# Fitting a helical minibinder to an N-acetyltransferase domain

The site on this N-acetyltransferase domain-containing protein from Microbacteriaceae poses a problem of mixed chemistry. Its strands display glutamines and threonines, while leucines, valines and prolines lie nearby among charged residues. A binder must cover nonpolar surface while supplying partners for the polar groups it takes away from water.

Target sequence: MTDQTGDSGQTGDSGPEPTGNTVDVRDNPGEQRFEAWFGGELAGIAFYQLQAGQLTFTHTEVQPGFEGHGIGGALANGALTAARASGAPVVPLCPFIADYIRKHPAFLDLVPGPVQKRLEL

Starting binder, 64 residues: QEFTDEELLKFMVNVFKNEFERLSKRFGFSEKIRKKFVKEFRENFKRLGFDEEEMEKAFLKIFA

All structures here are computed models, and the binding outcomes are predicted from them rather than measured. Each trial mutates the best design so far, called the reference, and is compared with it.

## The nonpolar patch and the neighboring strands

Trial 1, R22Q/L48W, is predicted to be tolerated, with no net gain. Binder Leu48 rests against target Leu119, and tryptophan reaches further, to target Val91, Leu93 and Val115. However, binder Arg47 loses its hydrogen bond to the target Leu93 backbone, and binder position 22 gives up its faint contacts. These effects may cancel, and the starting design remains the reference.

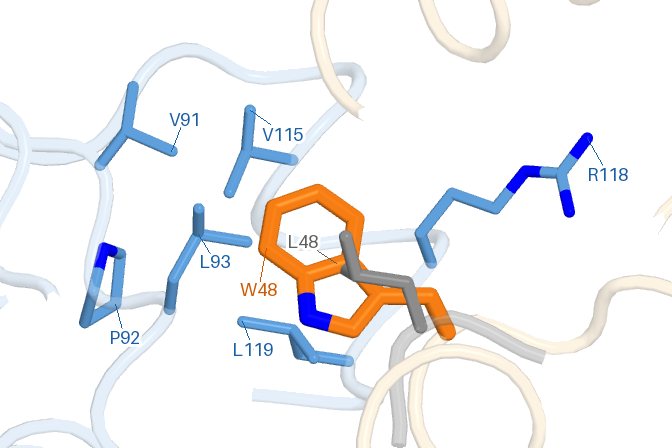
L48W near target Val91, Leu93, Val115 and Leu119, with the old side chain gray, the new one orange and target residues blue. Dashes in these pictures mark polar contacts in a single prediction; the discussion ignores those that don't recur across predictions.

In trial 2, F11L is predicted to be harmless but no better. Either side chain lies against target Val91, suggesting that this contact does not require an aromatic ring. The mutation is not kept.

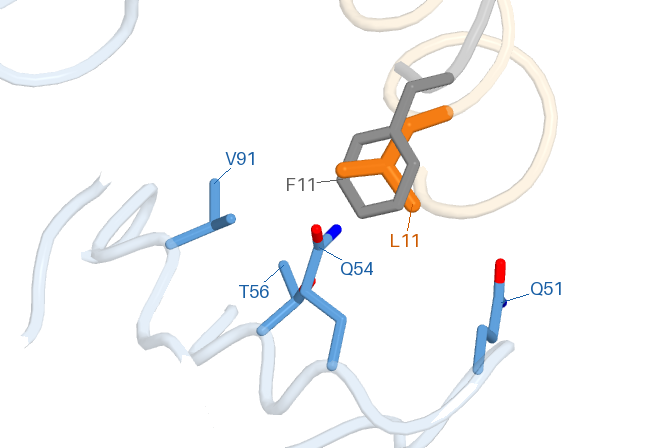
F11L beside target Gln51, Gln54, Thr56 and Val91.

Trial 3, N44I/L48F, brings a large predicted gain and becomes the reference. Isoleucine replaces a polar amide against target Leu93, while binder Phe48 spreads across target Leu93, Val115, Arg118 and Leu119, keeping its backbone hydrogen bond to Arg118. Better nonpolar coverage plausibly outweighs the lost bond between binder Arg47 and the target backbone, although neither mutation can be credited alone.

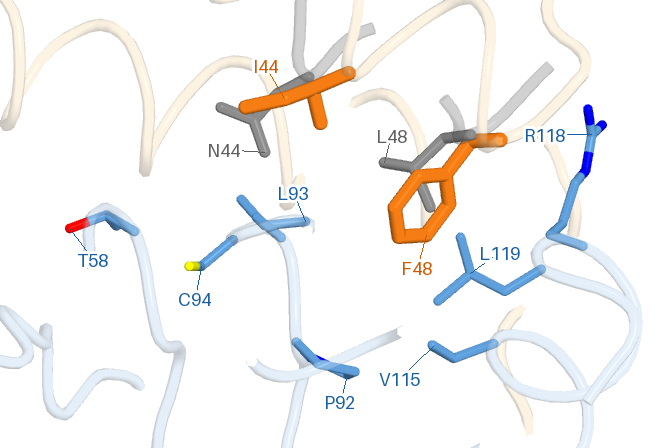
N44I/L48F with target Leu93, Val115, Arg118 and Leu119.

With M12S/E19I, trial 4 is predicted to bind far worse and is discarded. In the reference, binder Met12 covers target Leu93, and binder Glu19 hydrogen-bonds to target Gln49 and Thr58. The variant cannot be placed reliably, so any explanation rests on the old contacts: serine offers little nonpolar surface, and an isoleucine side chain cannot hydrogen-bond.

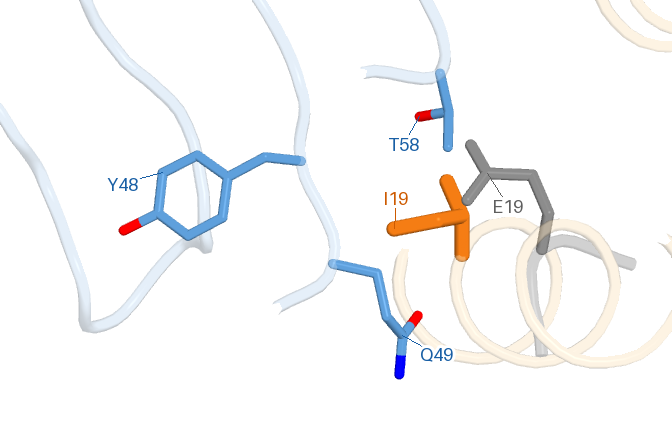
E19I near target Tyr48, Gln49 and Thr58.

## The target's helices and the rim of the site

Trial 5, F3I/F50W, leaves predicted binding about level, and the reference stands. Binder Phe3 touches target Gln54, Pro114 and Val115, of which isoleucine retains only Pro114. Binder Trp50 leans on target Arg118 as phenylalanine did, so the larger ring finds no new partner.

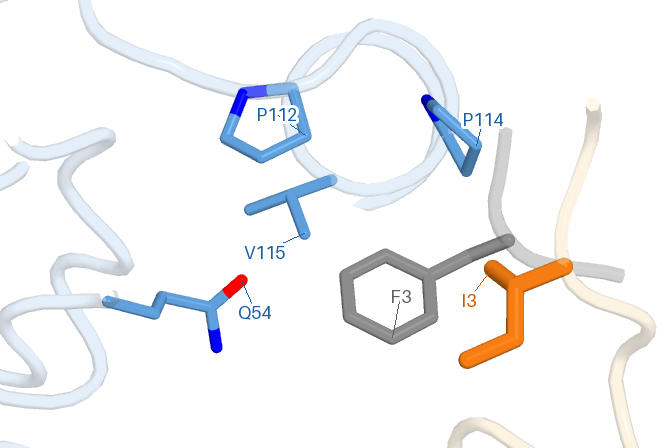
F3I beside target Gln54, Pro112, Pro114 and Val115.

F11L/R47M/F50Y, in trial 6, is predicted to be tolerated and is not adopted. Binder Arg47 forms a salt bridge with target Asp99 but sits near the positive charge of target Arg102. Methionine removes both attraction and repulsion, keeps the contact with target Pro95 and adds target Ala98 and Leu119, perhaps an even trade. Binder Leu11 and Tyr50 retain their predecessors' partners.

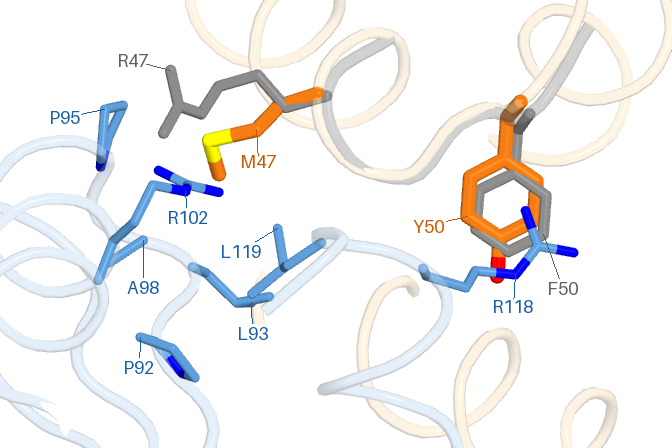
R47M/F50Y among target Pro95, Ala98, Arg102, Arg118 and Leu119.

Trial 7, G49R, is predicted to bind better and is carried forward. The binder's loop glycine only grazes target Arg118. Arginine makes a backbone hydrogen bond to that residue and lies along target Glu120, forming a salt bridge. This mutation alone accounts for the gain, probably through these new polar contacts.

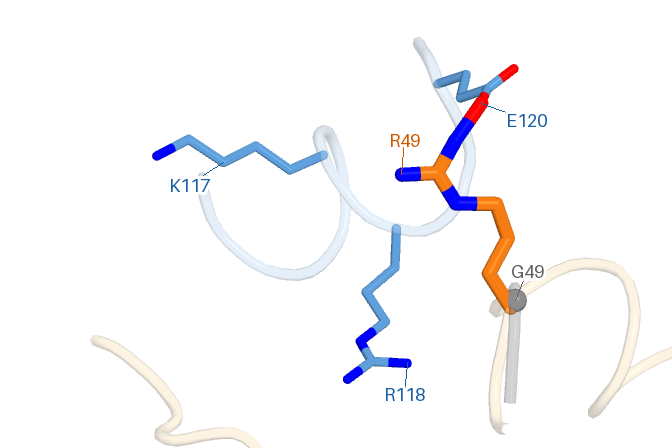
G49R near target Lys117, Arg118 and Glu120.

## Across the strands and the Leu93 loop of the target

Trial 8 combines M12R/N14K/R26K for a large predicted loss, leaving the reference unchanged. Beforehand, binder Met12 sits on target Leu93, binder Asn14 brushes target Gln51, and binder Arg26 touches target Phe47 and pairs with target Glu61. The variant has no dependable binding arrangement. Placing a charge against the target's leucine is a plausible cause, but the lysines may contribute.

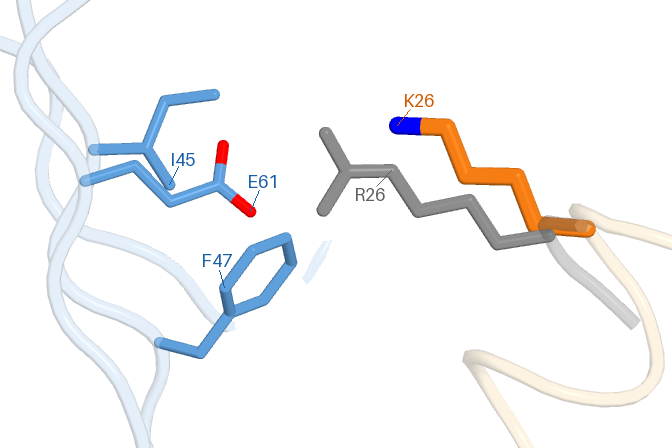
R26K, with the variant laid onto the earlier design's pose, near target Ile45, Phe47 and Glu61.

In trial 9, E40R/F50Y/A64N is predicted to be advantageous, and all three mutations enter the reference. Binder Glu40 hardly reaches target His59, whereas arginine rests against it and forms a hydrogen bond. Binder Tyr50 stays on target Arg118, and binder position 64 has no lasting contact before or after. Elsewhere, binder Glu2 gains a bond to the target Gly113 backbone, while binder Asp5 loses its salt bridge to target Arg118. The histidine contact is an appealing explanation, though it is not isolated.

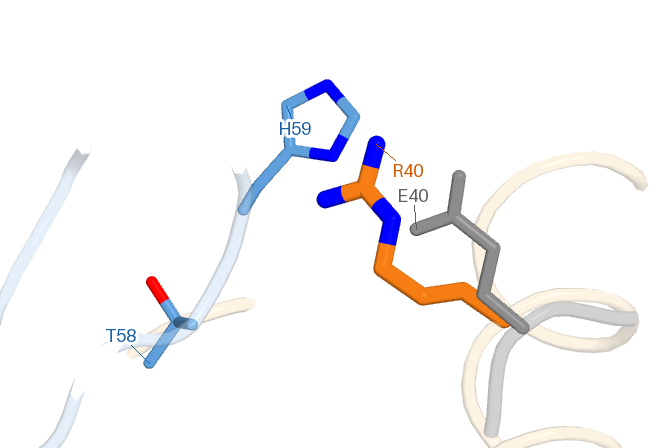
E40R beside target Thr58 and His59.

Trial 10, V15R/R47K/F48Y, is far inferior by the score and is dropped. Binder Val15 normally nestles against target Gln49, Thr56 and Leu93, where a long, charged arginine may not fit. Tyrosine adds a hydroxyl to a ring in largely nonpolar surroundings, while lysine preserves the charge near target Asp99. With no trustworthy model of the new complex, the blame cannot be divided.

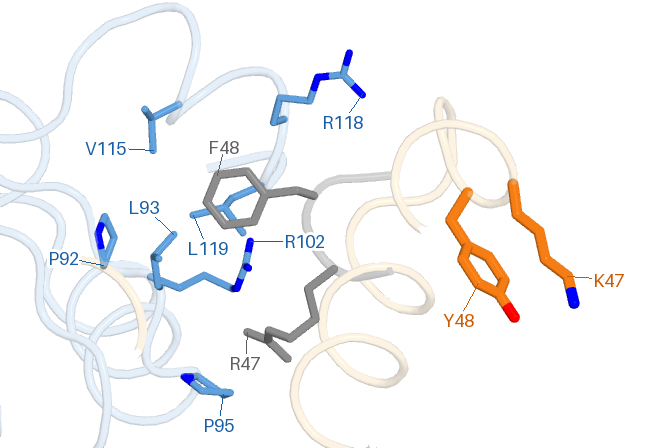
R47K/F48Y, with the variant laid onto the earlier design's pose, near target Leu93, Pro95, Arg102, Val115 and Leu119.

M12T/E19K/R40S makes trial 11 a large predicted loss, so the reference holds. The variant's placement is uncertain, but each mutation threatens an existing contact. Threonine shortens the reach toward target Leu93, lysine replaces a hydrogen-bond acceptor facing target Gln49 and Thr58, and serine is probably too short for target His59.

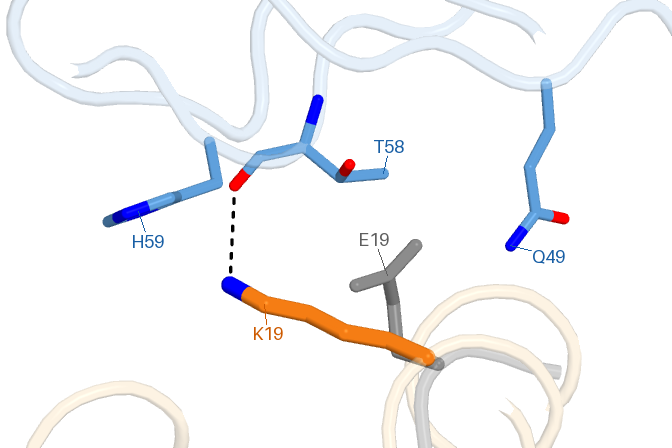
E19K near target Gln49, Thr58 and His59.

## Charged side chains around the interface

Trial 12, D5Q/F48E/R49W, is predicted to be severely damaging and is rejected. Binder Glu48 forms a salt bridge with target Arg118 but abandons phenylalanine's broad nonpolar contacts. Binder Trp49 loses the links to target Arg118 and Glu120, and the binder shifts on the target. Although binder Gln5 also hydrogen-bonds to target Arg118, which aspartate only skimmed, the new polar contacts apparently cannot repay these losses.

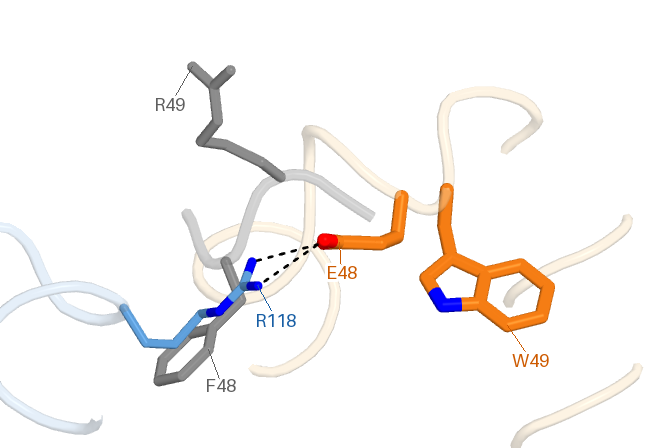
F48E/R49W near target Arg118, with the old binder laid onto the new pose.

With R22Q/R47M, trial 13 is predicted to bind worse and is not kept. Binder Arg22 now lies against target Phe47, a contact that glutamine loses, and binder Asn18 and Glu19 lose hydrogen bonds to target Gln51 and Gln49, respectively. Binder Met47 repeats the trade seen in trial 6. R22Q may cost more here than in trial 1, where the arginine was only loosely engaged.

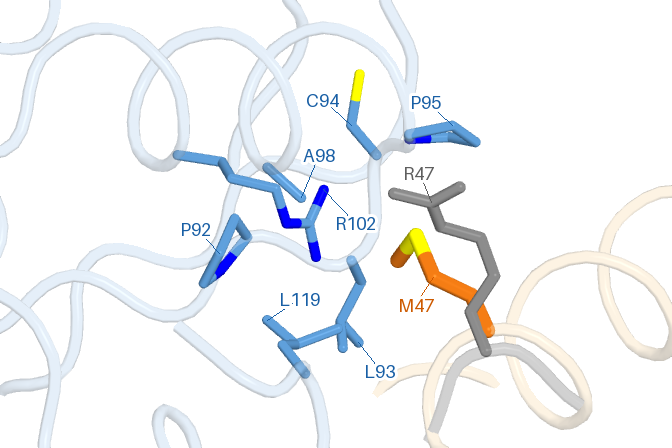
R47M among target Pro95, Ala98, Arg102 and Leu119.

Trial 14, the single mutation E19R, is predicted to be very harmful and is discarded. Arginine still hydrogen-bonds to target Thr58 but no longer to target Gln49. Binder Met12 also comes off target Leu93, and binder Val15 stops packing against target Gln49. Glutamate's shorter, hydrogen-bond-accepting side chain seems to help seat the first helix, which fits the losses in trials 4 and 11.

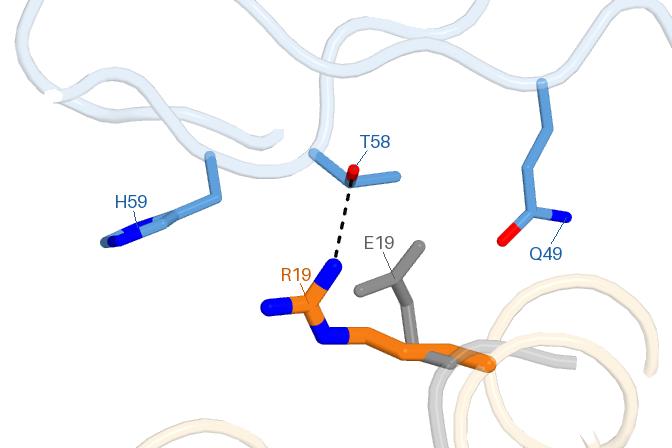
E19R beside target Gln49, Thr58 and His59.

In trial 15, L8A/R22F/R49L is predicted to bind far worse, and the reference is retained. Binder Leu8 touches target Val115, whereas alanine touches target Arg118. Binder position 22 moves from target Phe47 to target Glu31 and Gln32, and binder Leu49 makes none of arginine's contacts. Given trial 7, losing the bridge to target Glu120 probably contributes, as may the reduced packing of binder Phe3.

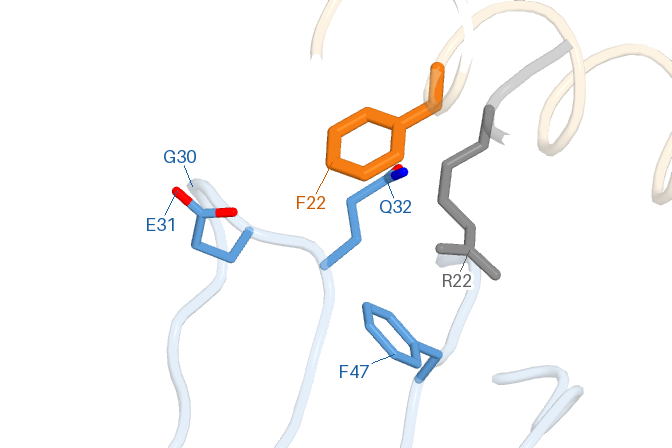
R22F near target Glu31, Gln32 and Phe47.

## Inner and outer positions on the binder's helices

Trial 16, F27Y/R47M, is neutral by the score and is not adopted. Neither aromatic residue at binder position 27 keeps contact with the target. Methionine again exchanges the salt bridge to target Asp99 for packing against target Ala98 and Leu119. This points toward R22Q as the likelier source of the loss in trial 13.

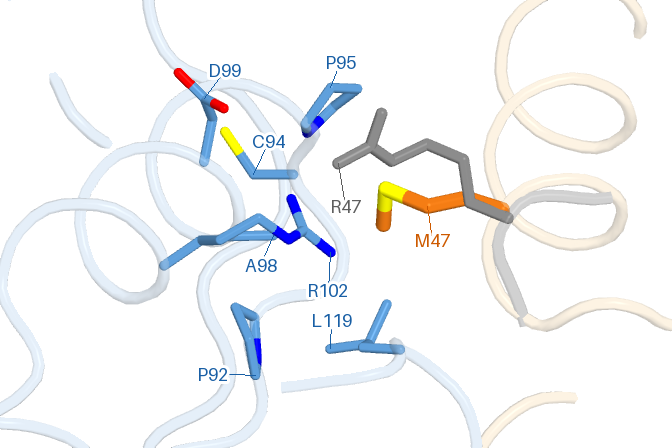
R47M with target Pro95, Ala98, Asp99, Arg102 and Leu119.

Trial 17, M12L/N18D/R49Y, produces a large predicted loss and is set aside. No reliable complex emerges. Branched leucine may fit target Leu93 less well than flexible methionine, aspartate lacks the donor group that binder Asn18 can offer target Gln49 and Gln51, and tyrosine cannot form a salt bridge with target Glu120. Any of these could matter.

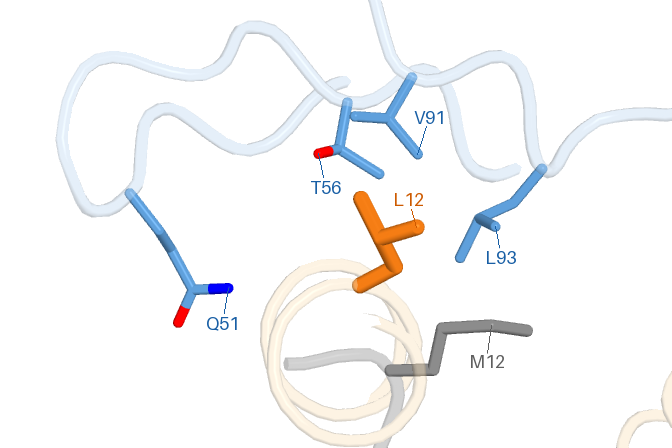
M12L, with the variant laid onto the earlier design's pose, near target Gln51, Thr56, Val91 and Leu93.

V38E, in trial 18, is predicted to be harmless, without displacing the reference. Neither side chain has a steady partner on the target. Binder Arg49 gains hydrogen bonds to the target backbone at Lys117 and Arg118, while binder Asn18 loses its bond to target Gln51, with no evident net effect.

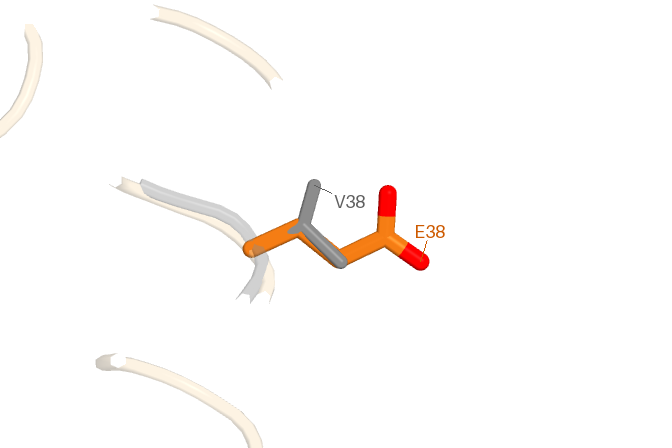
V38E, with no target residue close enough to be drawn.

## What this target wants from a binder

The best design overall comes from trial 9 and carries E40R/N44I/L48F/G49R/F50Y/A64N. It is predicted to bind far better than the start, and its interface is modeled with confidence.

Final sequence: QEFTDEELLKFMVNVFKNEFERLSKRFGFSEKIRKKFVKRFREIFKRFRYDEEEMEKAFLKIFN

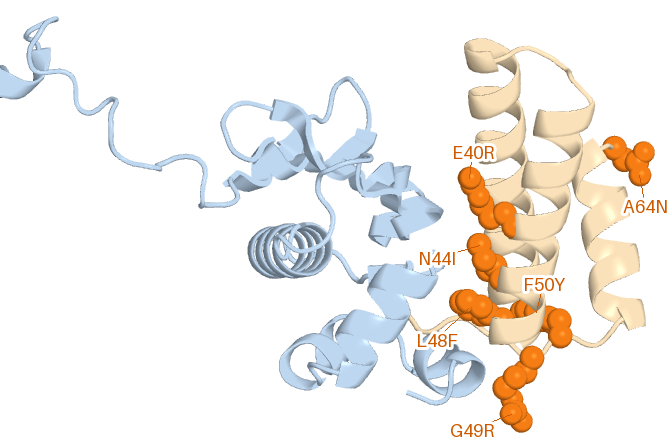
The whole final complex, with the target pale blue, the binder pale orange and side chains that differ from the start as orange spheres.

The predictions favor nonpolar coverage of target Leu93 by binder Met12, Val15, Ile44 and Phe48, with the phenylalanine extending to target Val115 and Leu119. Beside this patch they favor matched polar partners: binder Glu19 for target Gln49 and Thr58, and binder Arg49 for target Glu120. Single mutations support those two choices. Support for binder Asn18 at the target's glutamines, binder Arg22 on target Phe47 and binder Arg40 at target His59 comes only from combined mutations.

Binder positions 3, 11, 27, 38, 47 and 50 appear more forgiving of the substitutions tried. The predictions argue against reversing the charge at binder position 19. Less directly, they argue against putting charge at binder positions 12, 15 or 48, shortening binder Met12, or removing binder Arg49. Overall, they favor adding polar contacts at the rim while keeping the nonpolar center covered.